The starting design was an antibody Fv modelled against the DIX domain of human Dixin, where it sat across a loop and the neighbouring strands. Nothing was tested at the bench: all structures and effects on binding were computed predictions.

Target sequence: CTKVLYFTDRSLTPFMVNIPKRLEEVTLKDFKAAIDREGNHRYHFKALDPEFGTVKEEIFHDDDAIPGWEGKIVAWVEEDH

Starting design: VH: EVQLVQSGAEVKKPGSSVKVSCKASGGSVNLFYYSWVRQAPGQGLEWMGGIVPIIDEINYAQKFQGRVTITADESTSTAYMELSSLRSEDTAVYYCARVEDPDSEDFIWGQGTLVTVSS VL: NFMLTQPHSVSESPGKTVTISCTRSSGNIGRYNVYWYQQRPGSAPTTVIYRDDVRSSGVPDRFSGSIDSSSNSASLTISGLKTEDEADYYCQSFDGSFFSSVFGGGTKLTVL

Residues were numbered sequentially along each chain rather than by an antibody scheme, and those named without a chain label belong to the target. Leu12, in the target loop, lay among heavy-chain Tyr33, Val99 and Phe107 and light-chain Phe94. Heavy-chain Glu105 hydrogen-bonded to the backbone of that loop, while light-chain Arg31 and Asp52 paired with its Asp9 and Arg10, respectively. On the strands, CDR-H2 and light-chain Phe99 covered a surface that included Phe7, Val74 and Trp76. Each mutant was made from, and compared with, the best design so far, termed the baseline.

The first mutant changed light-chain phenylalanine 98 to leucine, at a CDR-L3 position with no stable target contact. It ranked about level with the baseline and was not kept. The leucine rested against Phe7, Asp9 and Trp76, but CDR-H2 gave up contacts with Lys46, Lys56 and Trp69, so gains and losses may have cancelled.

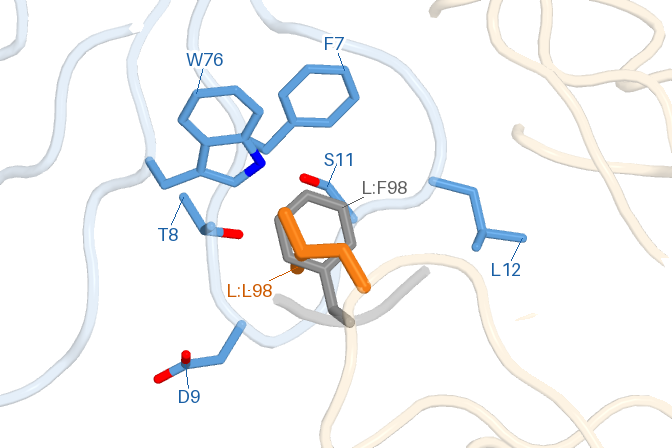
Light-chain phenylalanine 98 (gray) to leucine (orange), with target residues including Phe7, Asp9 and Trp76 in blue. Here and below, any dashes link polar atoms that lie close in one sampled model; the text goes by what most predictions agree on, which may be fewer bonds.

Heavy-chain aspartate 56 to methionine was combined with light-chain tyrosine 32 to aspartate and light-chain phenylalanine 94 to valine. The original aspartate contacted Lys46 and Trp69, the tyrosine Asp9, and the phenylalanine Leu12. The ranking hardly moved, and the baseline stood. Methionine and valine preserved their predecessors' contacts, perhaps explaining the tolerance, while the new aspartate only grazed Arg10.

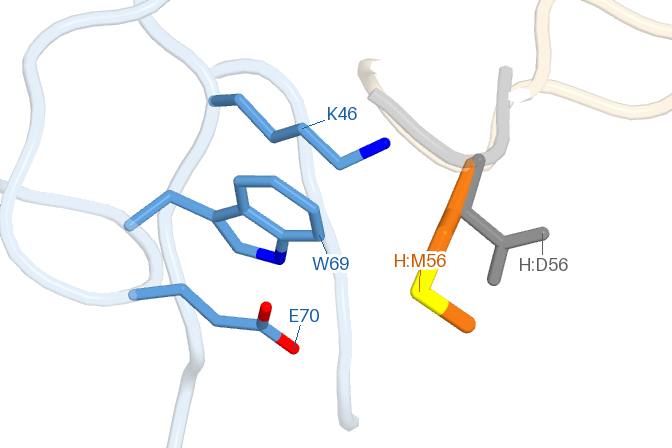
Heavy-chain aspartate 56 to methionine, beside target Lys46, Trp69 and Glu70.

In CDR-L1, light-chain arginine 31, which formed salt bridges with Asp9 and Glu78, was changed to aspartate. This mutant was a poorer predicted binder. The bridges disappeared, leaving only a faint contact with Arg10. Reversing the charge had probably replaced attraction to an acidic patch with repulsion.

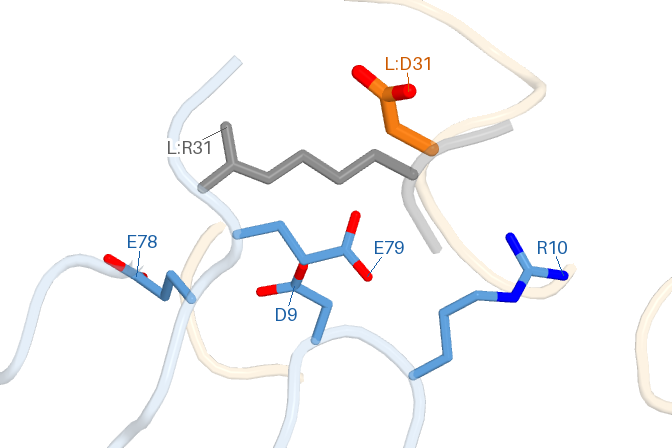
Light-chain arginine 31 to aspartate, with target Asp9, Arg10, Glu78 and Glu79.

Heavy-chain glutamate 105 to glycine altered a CDR-H3 residue that lay against Ser11 and Leu12 and hydrogen-bonded to the backbone of Leu12 and Thr13. It ranked worse. Glycine made no lasting contact, although heavy-chain Phe32 now reached Thr13 and Pro14. A carboxylate is well suited to accepting hydrogen bonds from exposed backbone amides, and its removal likely loosened the modelled hold on the loop.

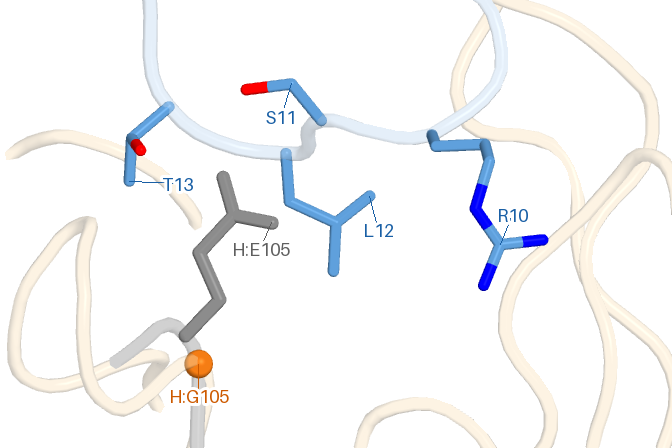
Heavy-chain glutamate 105 to glycine, alongside target Arg10, Ser11, Leu12 and Thr13.

Light-chain tyrosine 32, the CDR-L1 residue resting on Asp9, was next mutated to glutamine. By the score the two designs were comparable, and the tyrosine stayed. Glutamine merely brushed Asp9 and Arg10, which suggested that the aromatic ring contributed little, or that contacts gained elsewhere made up for it.

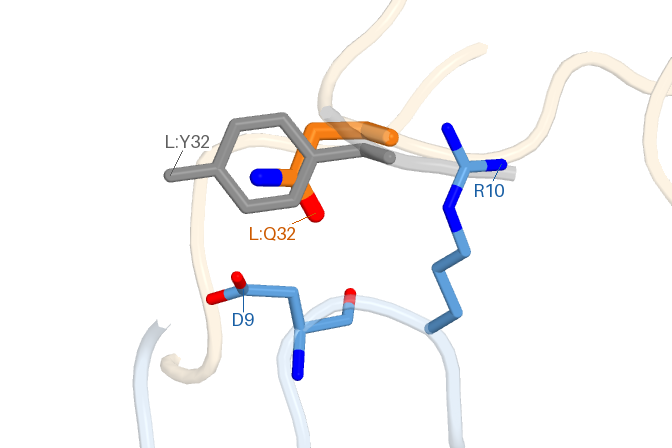
Light-chain tyrosine 32 to glutamine, near target Asp9 and Arg10.

Heavy-chain isoleucine 55 to tryptophan enlarged a CDR-H2 residue that sat on Phe7 and Val74 and bonded through its backbone to Lys46. The result was inferior by the score. Tryptophan touched a broader surface, including His44, Lys56 and Trp76, but the Fv shifted and heavy-chain Glu57 lost its salt bridge to Lys46. The indole was probably too bulky to fit without displacing its neighbours.

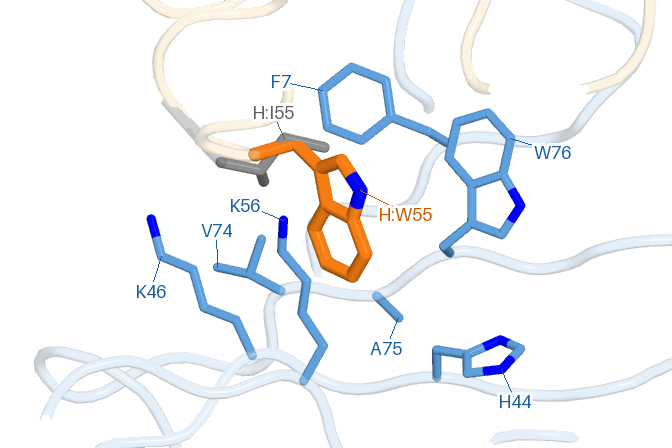
Heavy-chain isoleucine 55 to tryptophan, with the old binder overlaid on the new pose, among target Phe7, His44, Lys46, Lys56, Val74 and Trp76.

In CDR-H1, heavy-chain leucine 31, in marginal contact with Thr13 and Pro14, was changed to asparagine. The mutant ranked slightly better and became the baseline. Asparagine touched the same residues just as lightly, so the contacts did not explain the gain; a polar side chain may simply have suited the edge of the interface.

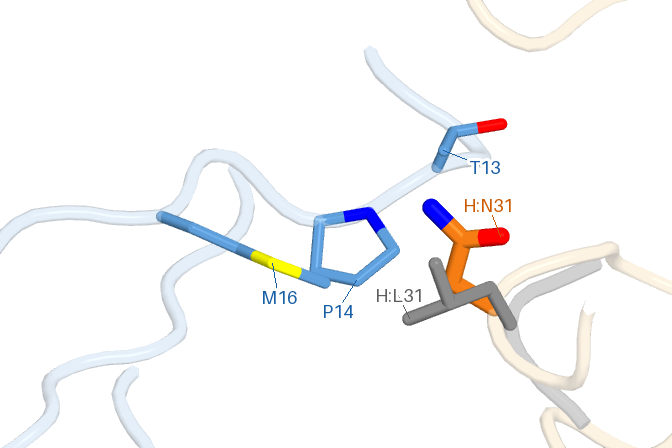
Heavy-chain leucine 31 to asparagine, near target Thr13, Pro14 and Met16.

Light-chain glycine 96 to arginine added a side chain where CDR-L3 had only skimmed Glu78. This gave a slightly poorer predicted binder. The arginine formed salt bridges with Asp9 and Glu78, yet CDR-H2 lost interactions with Lys46 and Trp76. Local charge complementarity seemed to have come at the expense of the fit elsewhere.

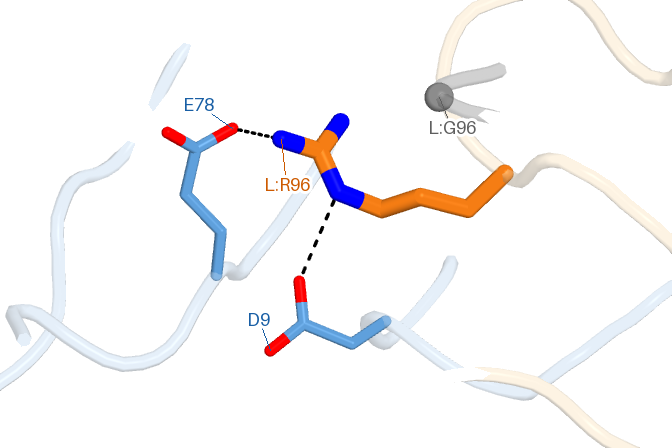
Light-chain glycine 96 to arginine, beside target Asp9 and Glu78, with the old binder overlaid on the new pose.

Heavy-chain aspartate 56, which leaned on Trp69 and made a backbone hydrogen bond to Lys46, was then changed to tyrosine. The mutant was probably inferior by the score and was set aside. Tyrosine still met Trp69, but the bond to Lys46 was absent and light-chain Phe99 left Phe7, possibly reflecting a small disturbance across the strands.

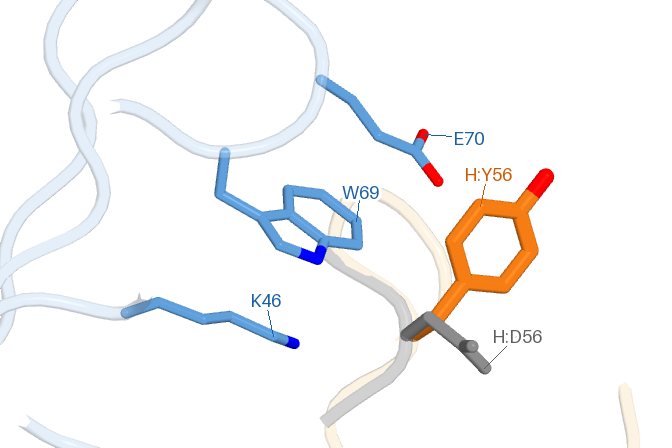
Heavy-chain aspartate 56 to tyrosine, with target Lys46, Trp69 and Glu70.

Light-chain serine 97 to phenylalanine replaced a CDR-L3 residue that scarcely reached Lys56. The mutant was a better predicted binder and was carried forward as the baseline. Phenylalanine lay against His44, Lys56, Trp76 and Glu78, and its backbone hydrogen-bonded to Lys56. The ring apparently covered vacant strand surface, where aromatic residues and the aliphatic parts of charged ones offered packing, without costing existing contacts.

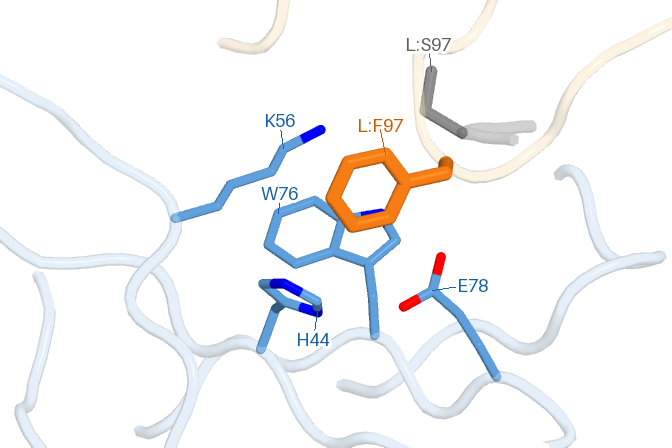
Light-chain serine 97 to phenylalanine, among target His44, Lys56, Trp76 and Glu78.

In this baseline heavy-chain aspartate 56 touched only Trp69, and it was mutated to leucine. The design ranked worse. Leucine retained Trp69 and made a backbone bond to Lys46, so its own contacts offered no explanation. Elsewhere, heavy-chain Ile55 parted from Trp76 and light-chain Phe97 from Glu78.

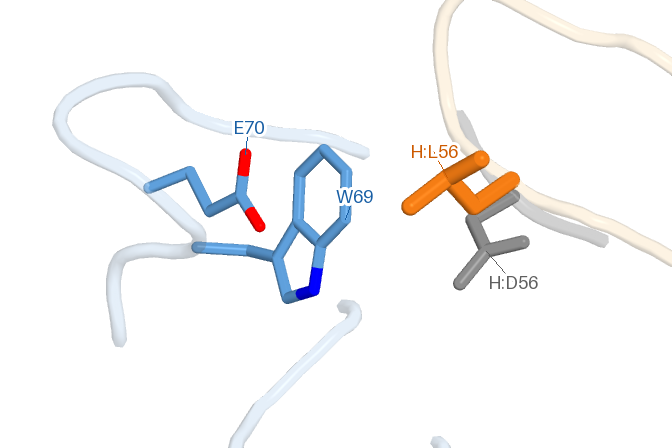
Heavy-chain aspartate 56 to leucine, next to target Trp69 and Glu70.

Heavy-chain glutamate 105 to glycine was tried again on the current baseline, where the glutamate had added a hydrogen bond with Thr13 to its earlier loop contacts. This time the mutant ranked far worse. Glycine again held no steady contact, and heavy-chain Val99 came away from Leu12. Agreement between the two backgrounds supported a role for the glutamate as an anchor.

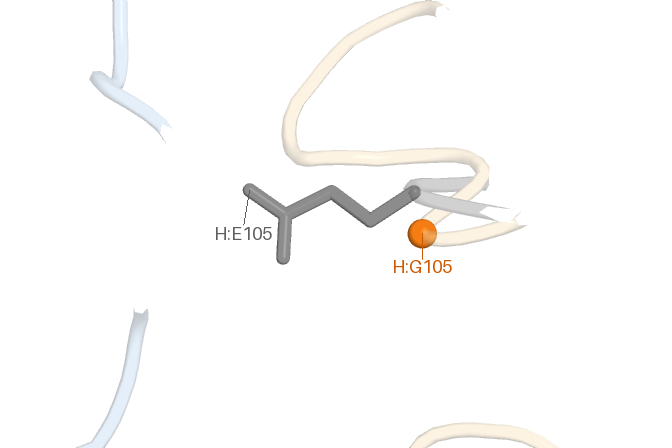
Heavy-chain glutamate 105 to glycine, with the old binder overlaid on the new pose and no target residue near enough to draw.

Three CDR-L3 mutations followed together: light-chain phenylalanine 94 to asparagine, glycine 96 to asparagine and phenylalanine 97 to lysine. The first position had contacted Leu12, the second had grazed Asp9 and Trp76, and the third had covered the patch around His44 and Trp76. The combination was a poorer predicted binder. The pose shifted, and the asparagines hydrogen-bonded to the target backbone from Thr8 to Ser11, while lysine found no stable partner. Lost aromatic packing plausibly outweighed the new bonds, although no single mutation could be blamed.

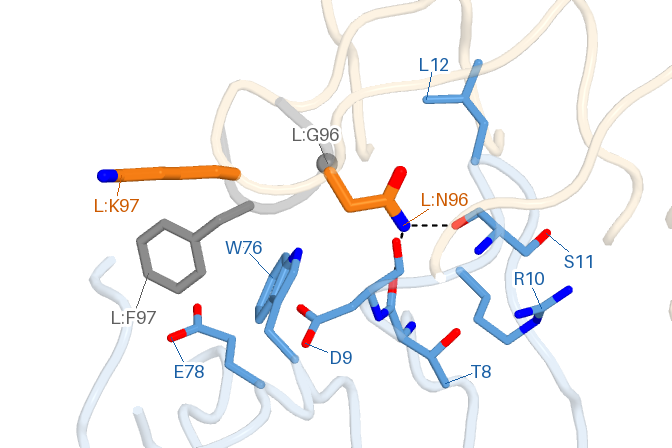
Light-chain glycine 96 to asparagine and phenylalanine 97 to lysine, with target Thr8 to Leu12, Trp76 and Glu78.

Heavy-chain phenylalanine 32, a CDR-H1 residue lying on Thr13, was changed to histidine. By the score, this mutant was inferior. Histidine made only glancing contact with Thr13, and heavy-chain Val99 lost Leu12. The smaller, more polar ring probably packed less well against the loop, despite new contacts from neighbouring heavy-chain Asn31.

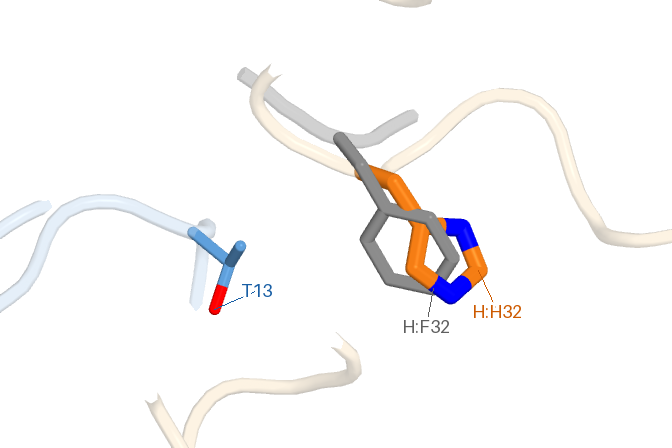
Heavy-chain phenylalanine 32 to histidine, beside target Thr13.

Light-chain asparagine 33 to serine shortened a CDR-L1 residue that packed against Arg10 and hydrogen-bonded to both its side chain and its backbone. The ranking was essentially unchanged, and the baseline was retained. Serine kept only the bond to the Arg10 backbone, implying that the other interactions of the asparagine were dispensable.

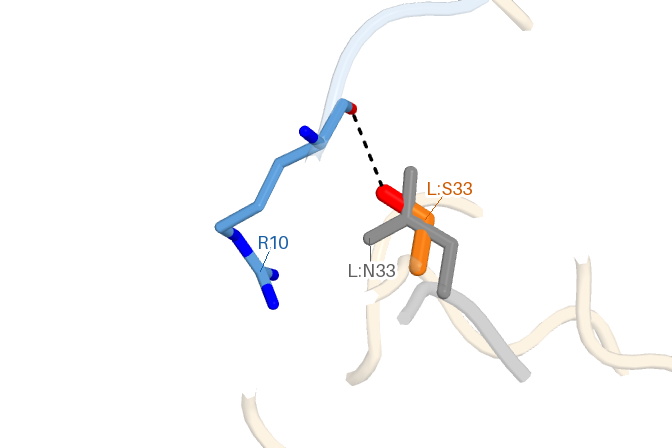
Light-chain asparagine 33 to serine, beside target Arg10.

Light-chain asparagine 33 to serine then reappeared with heavy-chain aspartate 106 to leucine and light-chain glycine 96 to threonine. The asparagine engaged Arg10, the CDR-H3 aspartate had no persistent contact, and the glycine lightly touched Asp9 and Trp76. This mutant was superior by the score and became the baseline. Serine kept the Arg10 backbone bond and leucine remained off the target. Threonine hydrogen-bonded to the backbone of Thr8 and Asp9, packed against Asp9 and Leu12, and bonded through its own backbone to Trp76. A compact residue bearing both hydroxyl and methyl groups plausibly suited this site, but its contribution was not isolated.

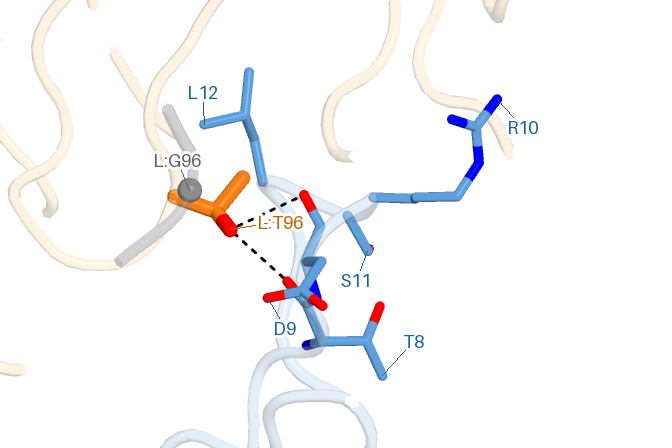
Light-chain glycine 96 to threonine, along the target loop from Thr8 to Leu12.

Heavy-chain tyrosine 33, the CDR-H1 member of the cluster around Leu12, was mutated to leucine. It ranked slightly worse. The new side chain made no consistent contact, and heavy-chain Glu105 lost its bond to the Thr13 backbone. Leucine was presumably too short to stand in for the ring.

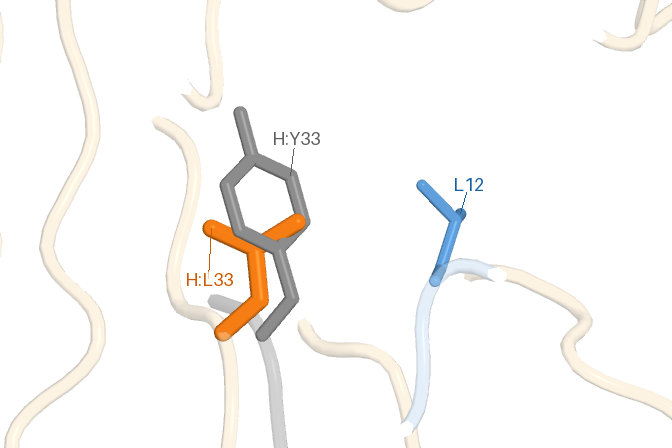
Heavy-chain tyrosine 33 to leucine, near target Leu12.

Another mutant joined heavy-chain isoleucine 55 to glutamate, heavy-chain glutamate 105 to serine and light-chain arginine 31 to glutamate. The isoleucine had covered Phe7, Val74 and Trp76, the glutamate had held Ser11 to Thr13, and the arginine had bridged Asp9 and Glu78. The outcome was a far poorer predicted binder. Heavy-chain Glu55 met Leu5 and Val74 but neither aromatic residue, heavy-chain Ser105 bonded only to the backbone of Arg10 and Leu12, and light-chain Glu31 had no steady partner. Separate parts of the interface appeared to suffer at once, in shares that could not be assigned.

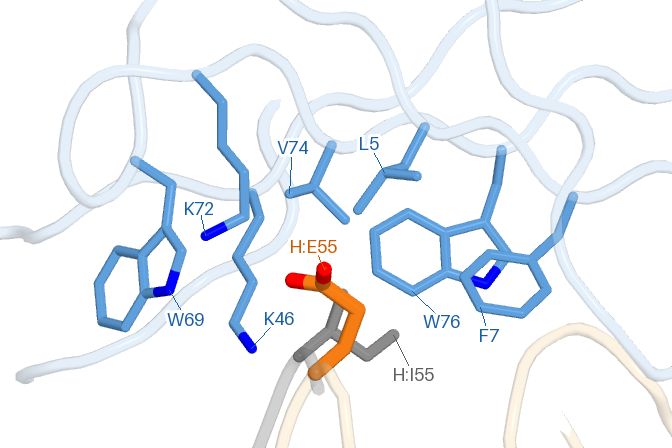
Heavy-chain isoleucine 55 to glutamate, among target residues including Leu5, Phe7, Lys46, Val74 and Trp76.

The best design overall carried heavy-chain Asn31 and Leu106 with light-chain Ser33, Thr96 and Phe97. It ranked far better than the start, and its interface was predicted with confidence.

Final design: VH: EVQLVQSGAEVKKPGSSVKVSCKASGGSVNNFYYSWVRQAPGQGLEWMGGIVPIIDEINYAQKFQGRVTITADESTSTAYMELSSLRSEDTAVYYCARVEDPDSELFIWGQGTLVTVSS VL: NFMLTQPHSVSESPGKTVTISCTRSSGNIGRYSVYWYQQRPGSAPTTVIYRDDVRSSGVPDRFSGSIDSSSNSASLTISGLKTEDEADYYCQSFDTFFFSSVFGGGTKLTVL

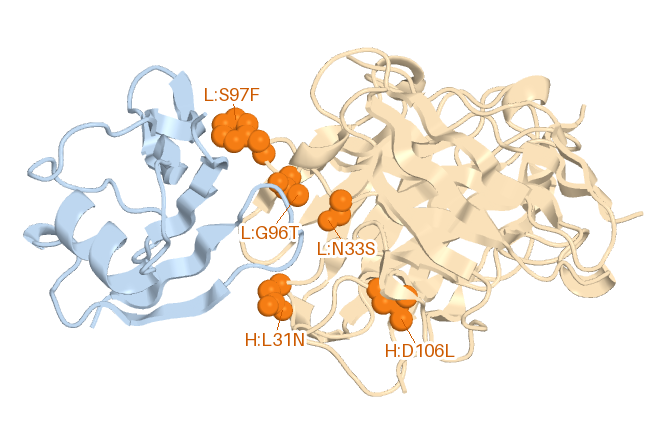
The final complex, with the target in pale blue, the binder in pale orange and side chains that differ from the start as orange spheres.

Taken together, the predictions favoured a binder that held the target loop and the adjacent strands at once. At the loop, they favoured a glutamate at heavy-chain position 105 to meet the backbone, an arginine at light-chain position 31 facing Asp9 and Glu78, and aromatic rings at heavy-chain positions 32 and 33 near Thr13 and Leu12. On the strands, they preferred a moderately sized hydrophobic residue at heavy-chain position 55 and a phenylalanine at light-chain position 97 against His44 and Trp76. Threonine at light-chain position 96 was favoured as part of a combination, and light-chain positions 32, 33 and 98 tolerated the substitutions tried.

The predictions argued against acidic residues at light-chain position 31, removal of the heavy-chain Glu105 side chain, tryptophan at heavy-chain position 55, and leucine or probably tyrosine in place of heavy-chain Asp56. Added contacts tended to help only when the existing ones, particularly those of CDR-H2, stayed largely in place.